Mutations in a minibinder designed against an actinomycete fructosamine kinase

The target was a fructosamine kinase from Actinomycetes, possibly a single domain of the enzyme. Its binding site combined exposed strands, neighbouring loops and the N-terminal region.

Target sequence: MAELHGKTSPQHGWDHDGWLGLLPQENPWDEDGHHFFATHRILRYLREPRVQQALELEDLVGLERLCGRLSELVPAAPAVLTHGDLWKSNIISTTTGEPVFIDPAVSWTWAEVDLSMAYCTGGIPEPFFAAYHELRPPEPGWRDRLQLLNLRELLSVLAHFGPAGDYAVRVRDVVKRFS

Starting 69-residue binder: MVEFVILRVRIGDRSEEEILEELREKVEEAEKEYGVPFDIEEILEKFAEKLKRRGGNPDRELILLFKPV

Backbone model:
Amino acid sequence: MAELHGKTSPQHGWDHDGWLGLLPQENPWDEDGHHFFATHRILRYLREPRVQQALELEDLVGLERLCGRLSELVPAAPAVLTHGDLWKSNIISTTTGEPVFIDPAVSWTWAEVDLSMAYCTGGIPEPFFAAYHELRPPEPGWRDRLQLLNLRELLSVLAHFGPAGDYAVRVRDVVKRFS
Amino acid sequence: MVEFVILRVRIGDRSEEEILEELREKVEEAEKEYGVPFDIEEILEKFAEKLKRRGGNPDRELILLFKPV
Repeated sequence: MAELHGKTSPQHGWDHDGWLGLLPQENPWDEDGHHFFATHRILRYLREPRVQQALELEDLVGLERLCGRLSELVPAAPAVLTHGDLWKSNIISTTTGEPVFIDPAVSWTWAEVDLSMAYCTGGIPEPFFAAYHELRPPEPGWRDRLQLLNLRELLSVLAHFGPAGDYAVRVRDVVKRFS
Repeated sequence: MVEFVILRVRIGDRSEEEILEELREKVEEAEKEYGVPFDIEEILEKFAEKLKRRGGNPDRELILLFKPV
């Protein structure tokens, strides 16, 4: 994974829109990573009917406020080649133990977006992260940023399934913490 | 020098069996070409599960990312 994130682009985005689960993923080219993430990874979900059913007006306002603060919360970083759907179900080992990644939602964006999903969804063993960080040392504050960046996944789950489980509560908790 | 390879199989308007057979053939070819010792049966099992869950949207692809040896 760290080697994939070694490839950089001057812009966030992809040649075309893609898919995350059953929903389109917006990938327009953007040199501003904060604008890209806010617009196409968070705010794009606020129009989804199931997200509107799952969240209160206060939550939606909090998400917009948080997006206005992203440049304070997330340091500027290069766009890298990301998997985009990096969780344990999308990692297969070779017979000699090397990883093969499947079913990506590819874009050029922040490396920590991939780590956020891998870390926050659970079930990936600590040696995976240790090996990654040996090759690509973490920046200060990365653990808190992974919680913030996980909003994309939490909102995607709400958009797919509506107010099931605790995902609305988890979105609210992130908004209260970072807005 | 070392780049990730992207392997793609179109879903199209085909049966799960036809899709997985092409996937097997392409993974076997990639194993020979790039020297990667794939766990081919695990790959097929994972993608069979994904095809059942999604219903096989013909506009999508099965995609693997791997590092050649």

All structures and binding effects came from evaluating computer-generated interfaces, and none was measured. Each mutant was built on and compared with the best design so far, termed the reference. Residues belong to the binder unless identified as the target's.

Mutant 1. p.Asp39Asn+p.Phe47Ile+p.Arg54Gln+p.Leu64Gln altered loop residue Asp39, which grazed target Ser93; Phe47 (helix 2) and Leu64 (strand 2), both against target Ile102; and Arg54 (helix 2), which touched target Leu22 and formed a salt bridge with target Asp103. Engineered into the reference, these mutations were predicted to loosen binding greatly. Ile47 and Gln64 only brushed target Ile102, and Gln54 lacked the salt bridge. Poorer coverage of that hydrophobic side chain probably contributed.

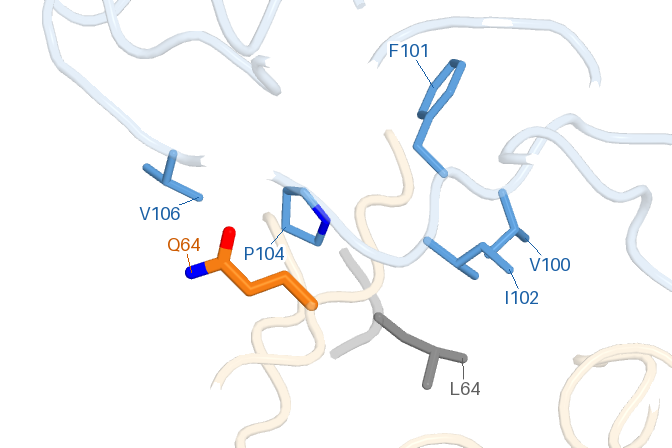
Close-up of p.Leu64Gln with target Val100, Phe101, Ile102 and Pro104, showing the old side chain in gray, the new in orange and target residues in blue. The close-ups each come from a single predicted structure, whose polar contacts are dashed; the discussion ignores those that don't recur across predictions.

Mutant 2. p.Arg8Thr+p.Pro37Gly changed Arg8, without steady contacts in strand 1, and loop residue Pro37, which rested on target Thr94 and Thr96 and hydrogen-bonded through its backbone to target Thr95. Seemingly, the mutant's computed affinity was about the same as that of the reference, which was retained. Gly37 kept the hydrogen bonds and Val36 settled against target Thr94, suggesting that the backbone mattered more here than the proline ring.

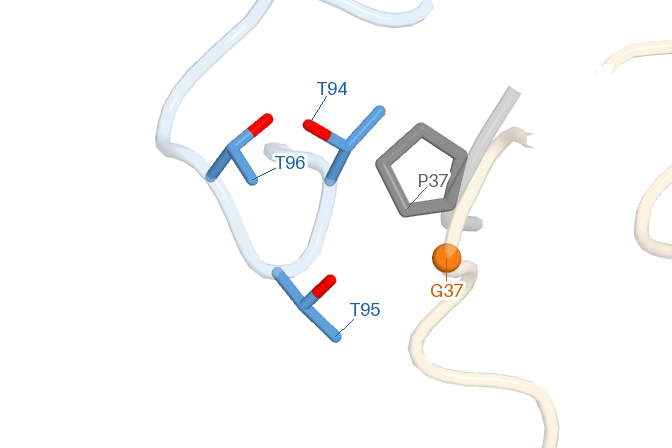
p.Pro37Gly with target Thr94, Thr95 and Thr96.

Mutant 3. p.Phe4Ala+p.Val36Phe+p.Lys50Arg+p.Leu64Glu replaced Phe4, in a loop against target Glu3, Leu4 and Phe101; Val36, which skimmed target Thr94; Leu64, on target Ile102; and Lys50 of helix 2, which touched target Ile102, hydrogen-bonded to target Asn90 and paired with target Asp103. The mutations rendered the binder far less potent in the prediction. No reliable binding mode emerged. A carboxylate at the hydrophobic position 64 was one plausible cause.

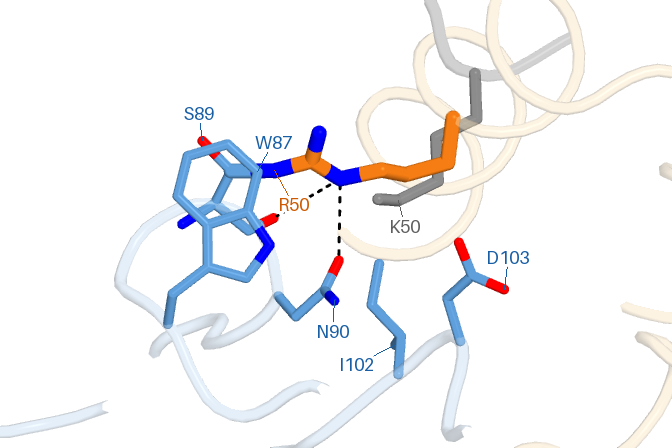
p.Lys50Arg with target Asn90, Ile102 and Asp103.

Mutant 4. p.Ile43Leu+p.Ile63Gln involved Ile43 of helix 2, against target Ile92, and Ile63 of strand 2, which lay on target Pro104 and shared a backbone hydrogen bond with target Asp103. Per the model, the pair probably impaired recognition of the target. Both positions kept their contacts, and Gln63 added a hydrogen bond to the backbone of target Pro104. However, nearby packing shifted, and Phe4 left target Phe101. The new bond may not have repaid the cost of partly burying an amide.

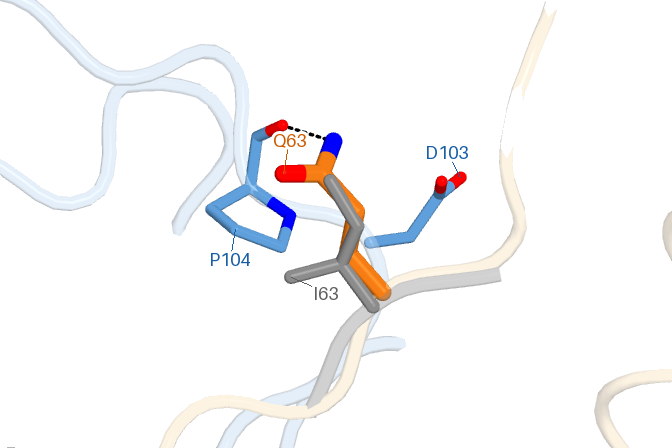
p.Ile63Gln with target Asp103 and Pro104.

Mutant 5. p.Ile43Arg+p.Phe66Leu exchanged Ile43, on target Ile92, and Phe66 of strand 2, on target Val100. Introduced into the reference, they sharply weakened predicted binding. The complex could not be modelled with confidence. A charge against target Ile92, or reduced coverage of target Val100, could have disrupted the hydrophobic patch.

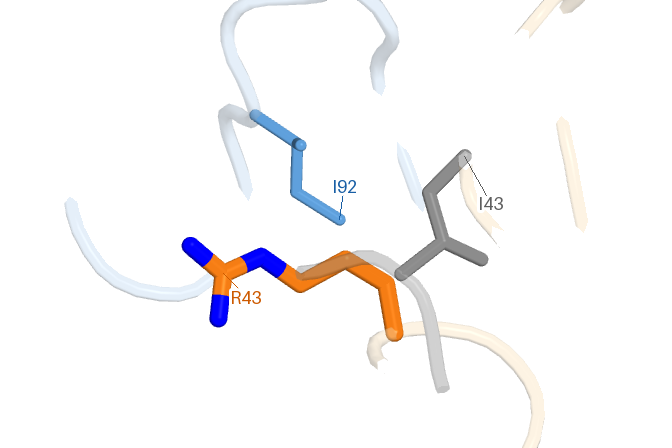
p.Ile43Arg with target Ile92.

Mutant 6. p.Val5Lys+p.Pro37Gly+p.Ile43Leu+p.Arg54Tyr altered Val5, without steady contacts in strand 1; Pro37, beside target Thr94 to Thr96; Ile43, on target Ile92; and Arg54, which engaged target Leu22 and Asp103. The mutant's modelled affinity appeared higher, and all four mutations entered the reference. Tyr54 both packed against and hydrogen-bonded to target Asp103, as an aromatic ring bearing a hydroxyl can. Gly37 kept the backbone bonds, Leu43 stayed on target Ile92, and Lys5 made no lasting contact. Val36 reached target Thr94, Lys46 bonded to the backbone of target Ser89, and Leu64 moved from target Ile102 to Val100. Tyr54 was a plausible contributor, but its effect was not isolated.

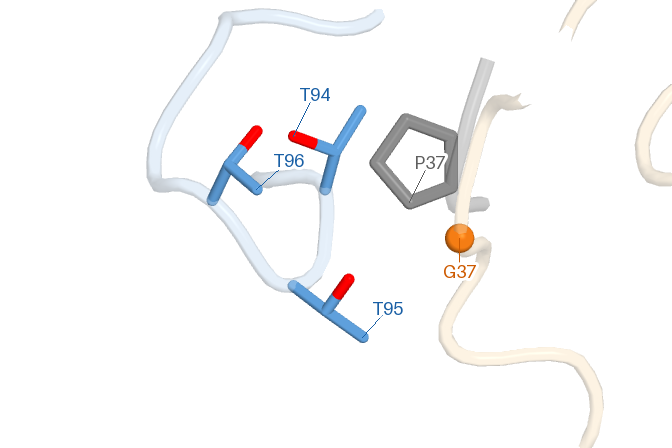
p.Pro37Gly with the target segment Thr94 to Thr96.

Mutant 7. p.Phe47Tyr+p.Lys67Glu changed Phe47, on target Ile102, and loop residue Lys67, salt-bridged to target Glu3. The mutations made the binder less potent, as computed. Tyr47 kept its packing and hydrogen-bonded to the backbone of target Asp103, but Glu67 had no stable partner and Phe66 left target Val100. Like charges near target Glu3, or a hydroxyl crowding the hydrophobic patch, may have been responsible.

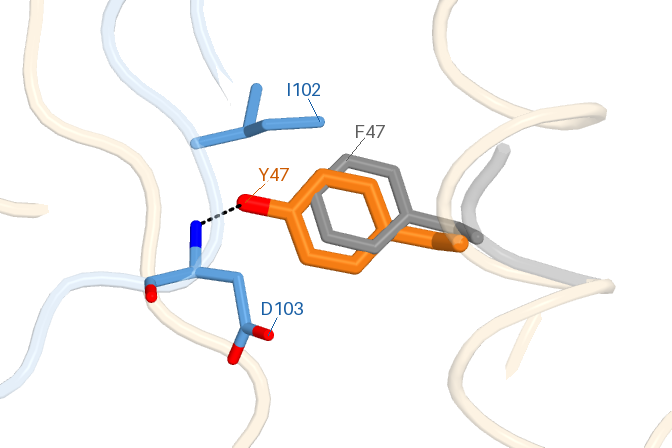
p.Phe47Tyr with target Ile102 and Asp103.

Mutant 8. p.Val36Ala+p.Arg60Ser shortened two loop residues: Val36, on target Thr94, and Arg60, which lay against target Trp19 and hydrogen-bonded to the backbone of target Gly21. According to the model, recognition was probably severely impaired. No dependable arrangement of the chains was found. Smaller side chains may have reduced packing in both loops, although neither could be singled out.

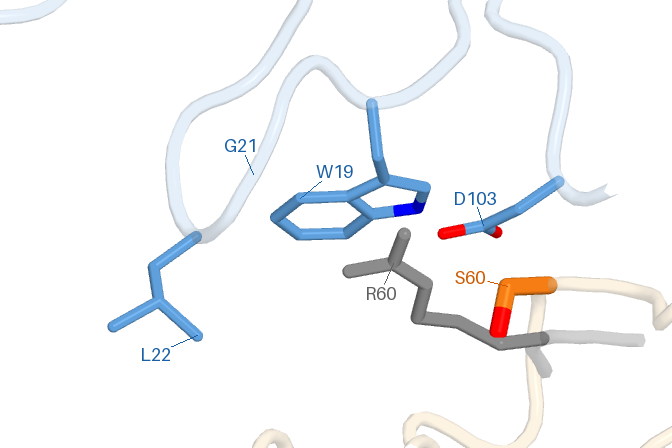
p.Arg60Ser with target Trp19 and Gly21.

Mutant 9. p.Glu21Arg+p.Arg53Met+p.Tyr54His+p.Ile63Leu replaced Glu21, without steady contacts in helix 1; Arg53 of helix 2, which grazed target Gly21 and Leu22; Tyr54, on target Asp103; and Ile63, on target Pro104. In the reference background, they loosened modelled binding considerably. Leu63 preserved its position's contacts, while Arg21 and Met53 offered little. His54 touched target Gly21 instead of Asp103, Lys46 lost its bond to target Ser89, and Lys50 left target Ile102. Helix 2 was probably less well seated, despite a new salt bridge from Arg60 to target Asp103.

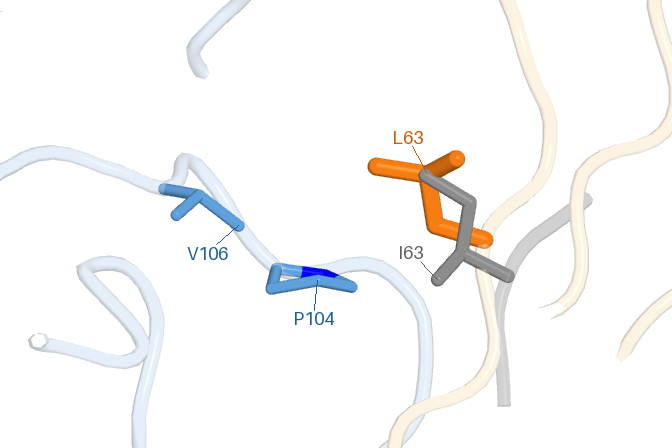
p.Ile63Leu with target Pro104 and Val106.

Mutant 10. p.Arg60Phe+p.Leu64Ile involved Arg60, at target Trp19 and Gly21, and Leu64, on target Val100. Predicted affinity was seemingly much lower than that of the reference. Phe60 lay against target Trp19 and Leu22 without the hydrogen bond, Ile64 switched to target Ile102, and Tyr54 no longer packed on target Asp103. The rigid ring or the β-branched isoleucine may have fitted poorly, but the contacts did not explain so large a decline.

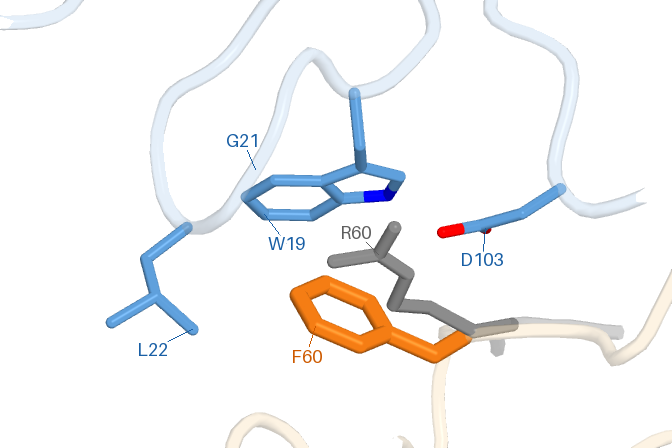
p.Arg60Phe with target Trp19, Gly21 and Leu22.

Mutant 11. p.Glu42Arg+p.Asp59Lys reversed the charges of Glu42, in helix 2 against target Ile92, and Asp59, a loop residue without steady contacts. The pair rendered the binder more potent in the prediction, and both mutations were carried into the reference. Arg42 still touched target Ile92, Lys59 had no stable partner, and Lys46 gained a hydrogen bond to target Ser89. With so little change in contacts, better electrostatic complementarity to the acidic target was a possible explanation.

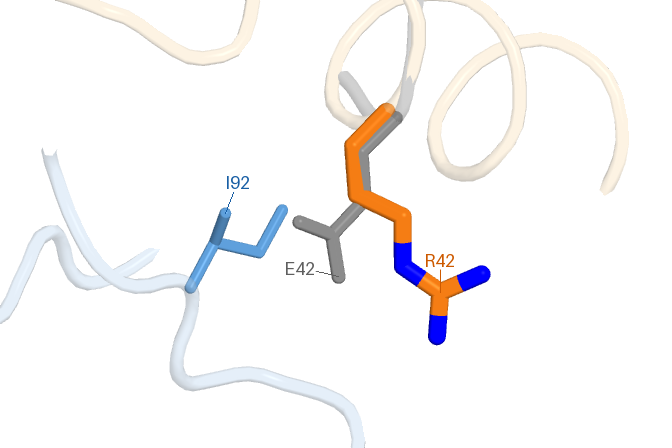
p.Glu42Arg with target Ile92.

Mutant 12. p.Gly55Leu+p.Ile63Gln altered Gly55, a loop residue with no regular target partner, and Ile63, at target Asp103 and Pro104. The model indicated that recognition was probably impaired. Gln63 again bonded to the backbone of target Pro104, while Leu55 made no lasting contact. Phe4 moved from target Phe101 to Leu4, Val36 left target Thr94, and the salt bridge from binder Glu3 to target Lys7 disappeared. The resemblance to mutant 4 cast suspicion on glutamine, although replacing glycine could also have strained the loop.

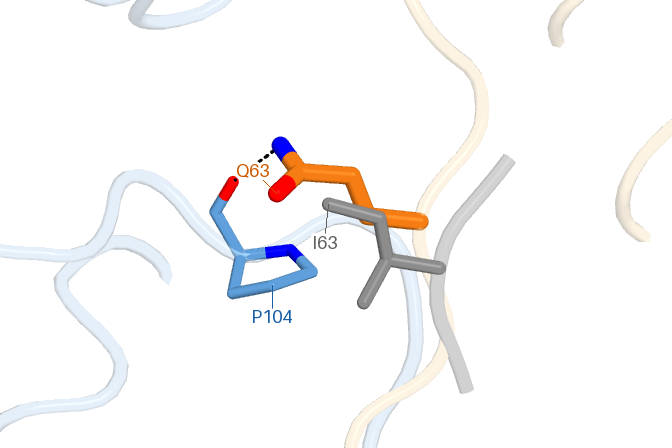
p.Ile63Gln with target Pro104.

Mutant 13. p.Lys46Asn+p.Lys50Tyr+p.Ile63Met+p.Phe66Asn replaced Lys46 of helix 2, at target Ser89, Ile92 and Ile102; Lys50, at target Asn90, Ile102 and Asp103; Ile63, on target Pro104; and Phe66, on target Val100. Built into the reference, they were predicted to weaken binding drastically. No credible complex was obtained, perhaps because the lysines' polar anchors and the aromatic packing on target Val100 were removed together.

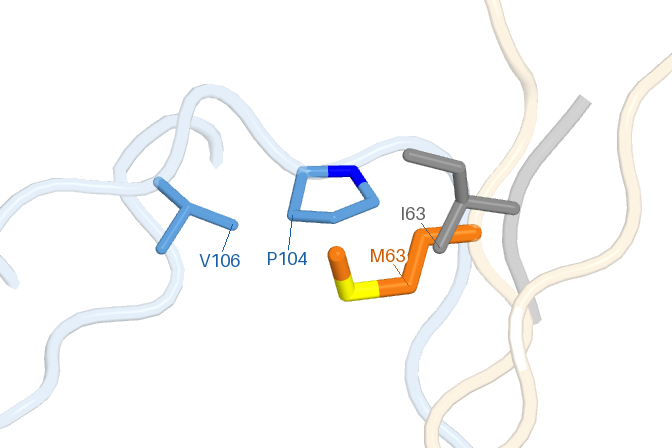
p.Ile63Met with target Pro104 and Val106.

Mutant 14. p.Phe4Lys+p.Leu43Met+p.Tyr54Leu+p.Lys67Gly changed the residues facing target Phe101, Ile92, Asp103 and Glu3, respectively. The mutant's computed affinity appeared far below that of the reference. Its placement on the target was uncertain. Leucine could not supply the hydrogen bond of Tyr54, nor glycine the salt bridge of Lys67, but the individual costs remained unknown.

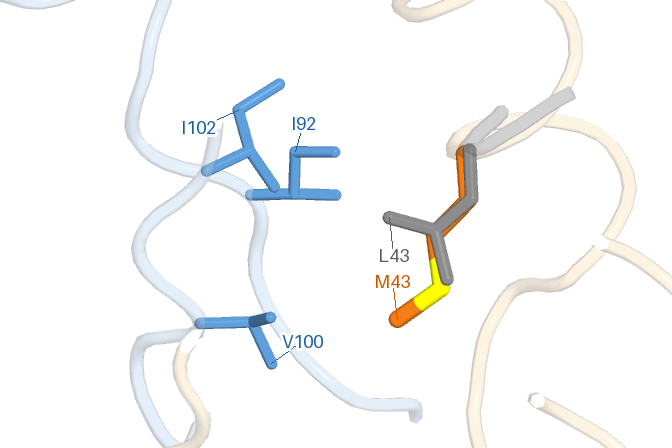
p.Leu43Met with target Ile92, Val100 and Ile102.

Mutant 15. p.Phe4Leu+p.Arg60Glu exchanged Phe4, on target Phe101, and Arg60, at target Trp19 and Gly21. The mutations left the binder neither appreciably more nor less potent in the model, and were not adopted. Leu4 met the target's own Leu4. Glu60 made no steady contact, but Pro58 and Lys59 took over packing on target Trp19, which may have compensated. The salt bridge of Lys67 also lapsed, suggesting that neither it nor Arg60 was indispensable.

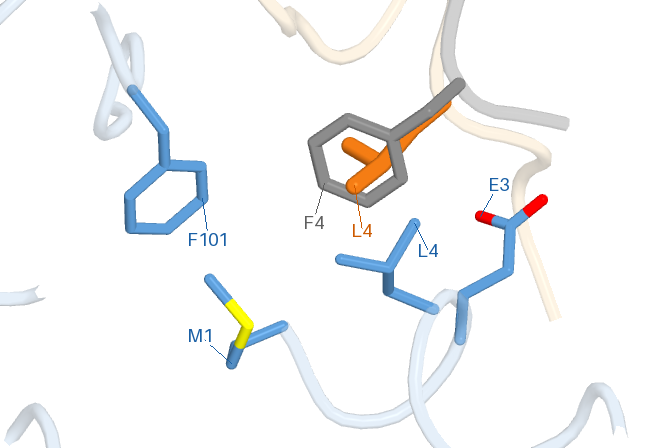
p.Phe4Leu with target Glu3, Leu4 and Phe101.

Mutant 16. p.Phe47Ala+p.Leu64Glu replaced Phe47, on target Ile102, and Leu64, on target Val100. Per the model, recognition probably suffered greatly. As with the earlier Glu64 mutant, no well-defined binding mode resulted. Removing an aromatic ring and adding a charge likely undermined the same hydrophobic patch.

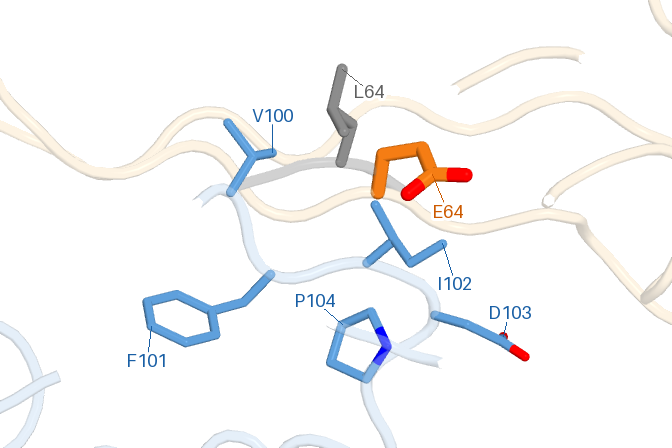
p.Leu64Glu with target Val100, Phe101 and Ile102.

Mutant 17. p.Lys46Thr+p.Lys50Leu altered Lys46, at target Ser89, Ile92 and Ile102, and Lys50, at target Asn90, Ile102 and Asp103. Engineered into the reference, the pair markedly loosened predicted binding. Thr46 retained only packing on target Ile92, and Leu50 only packing on target Asp103. The lysines had apparently served a dual role, covering target Ile102 with their aliphatic stems while their amino groups reached polar partners.

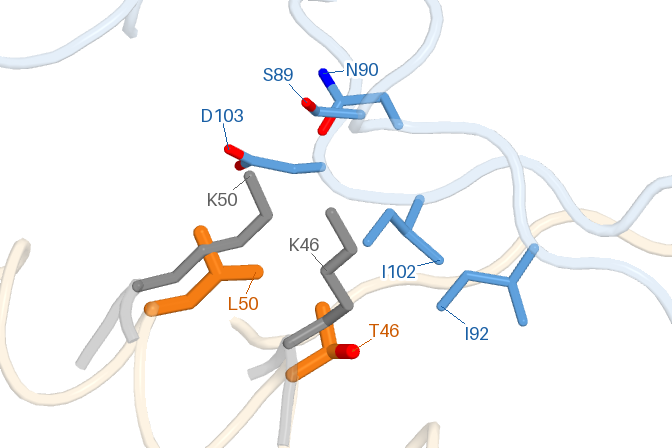
p.Lys50Leu and p.Lys46Thr with target Ser89, Asn90, Ile92, Ile102 and Asp103.

The best design overall was mutant 11, which carried p.Val5Lys+p.Pro37Gly+p.Glu42Arg+p.Ile43Leu+p.Arg54Tyr+p.Asp59Lys. It was predicted to bind better than the starting design, with a confidently modelled interface.

Final sequence: MVEFKILRVRIGDRSEEEILEELREKVEEAEKEYGVGFDIERLLEKFAEKLKRYGGNPKRELILLFKPV

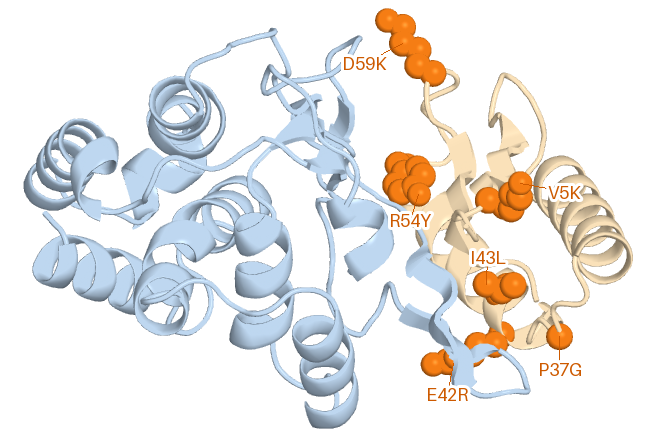
The whole final complex, with the target in pale blue, the binder in pale orange and side chains differing from the start as orange spheres.

The predictions favored a binder that paired the backbone of Ile63 and Leu65 with target Asp103 and Phe101, and that of residue 37 with target Thr95. They favored hydrophobic side chains over target Ile92, Val100, Ile102 and Pro104: leucine or isoleucine at 43, phenylalanine at 38, 47 and 66, isoleucine at 63 and leucine at 64. Around target Ser89, Asn90 and Asp103, they favored long lysines at 46 and 50, with tyrosine at 54. Positive charges at 42 and 59 were favored as a pair, whereas positions 4, 37 and 60 tolerated some substitutions.

Because mutations were always combined, these preferences remained inferences. The predictions argued against charged or polar residues in the hydrophobic patch, a smaller side chain at 47, replacement of the two lysines, and glutamine at 63, even where a substitution added a hydrogen bond.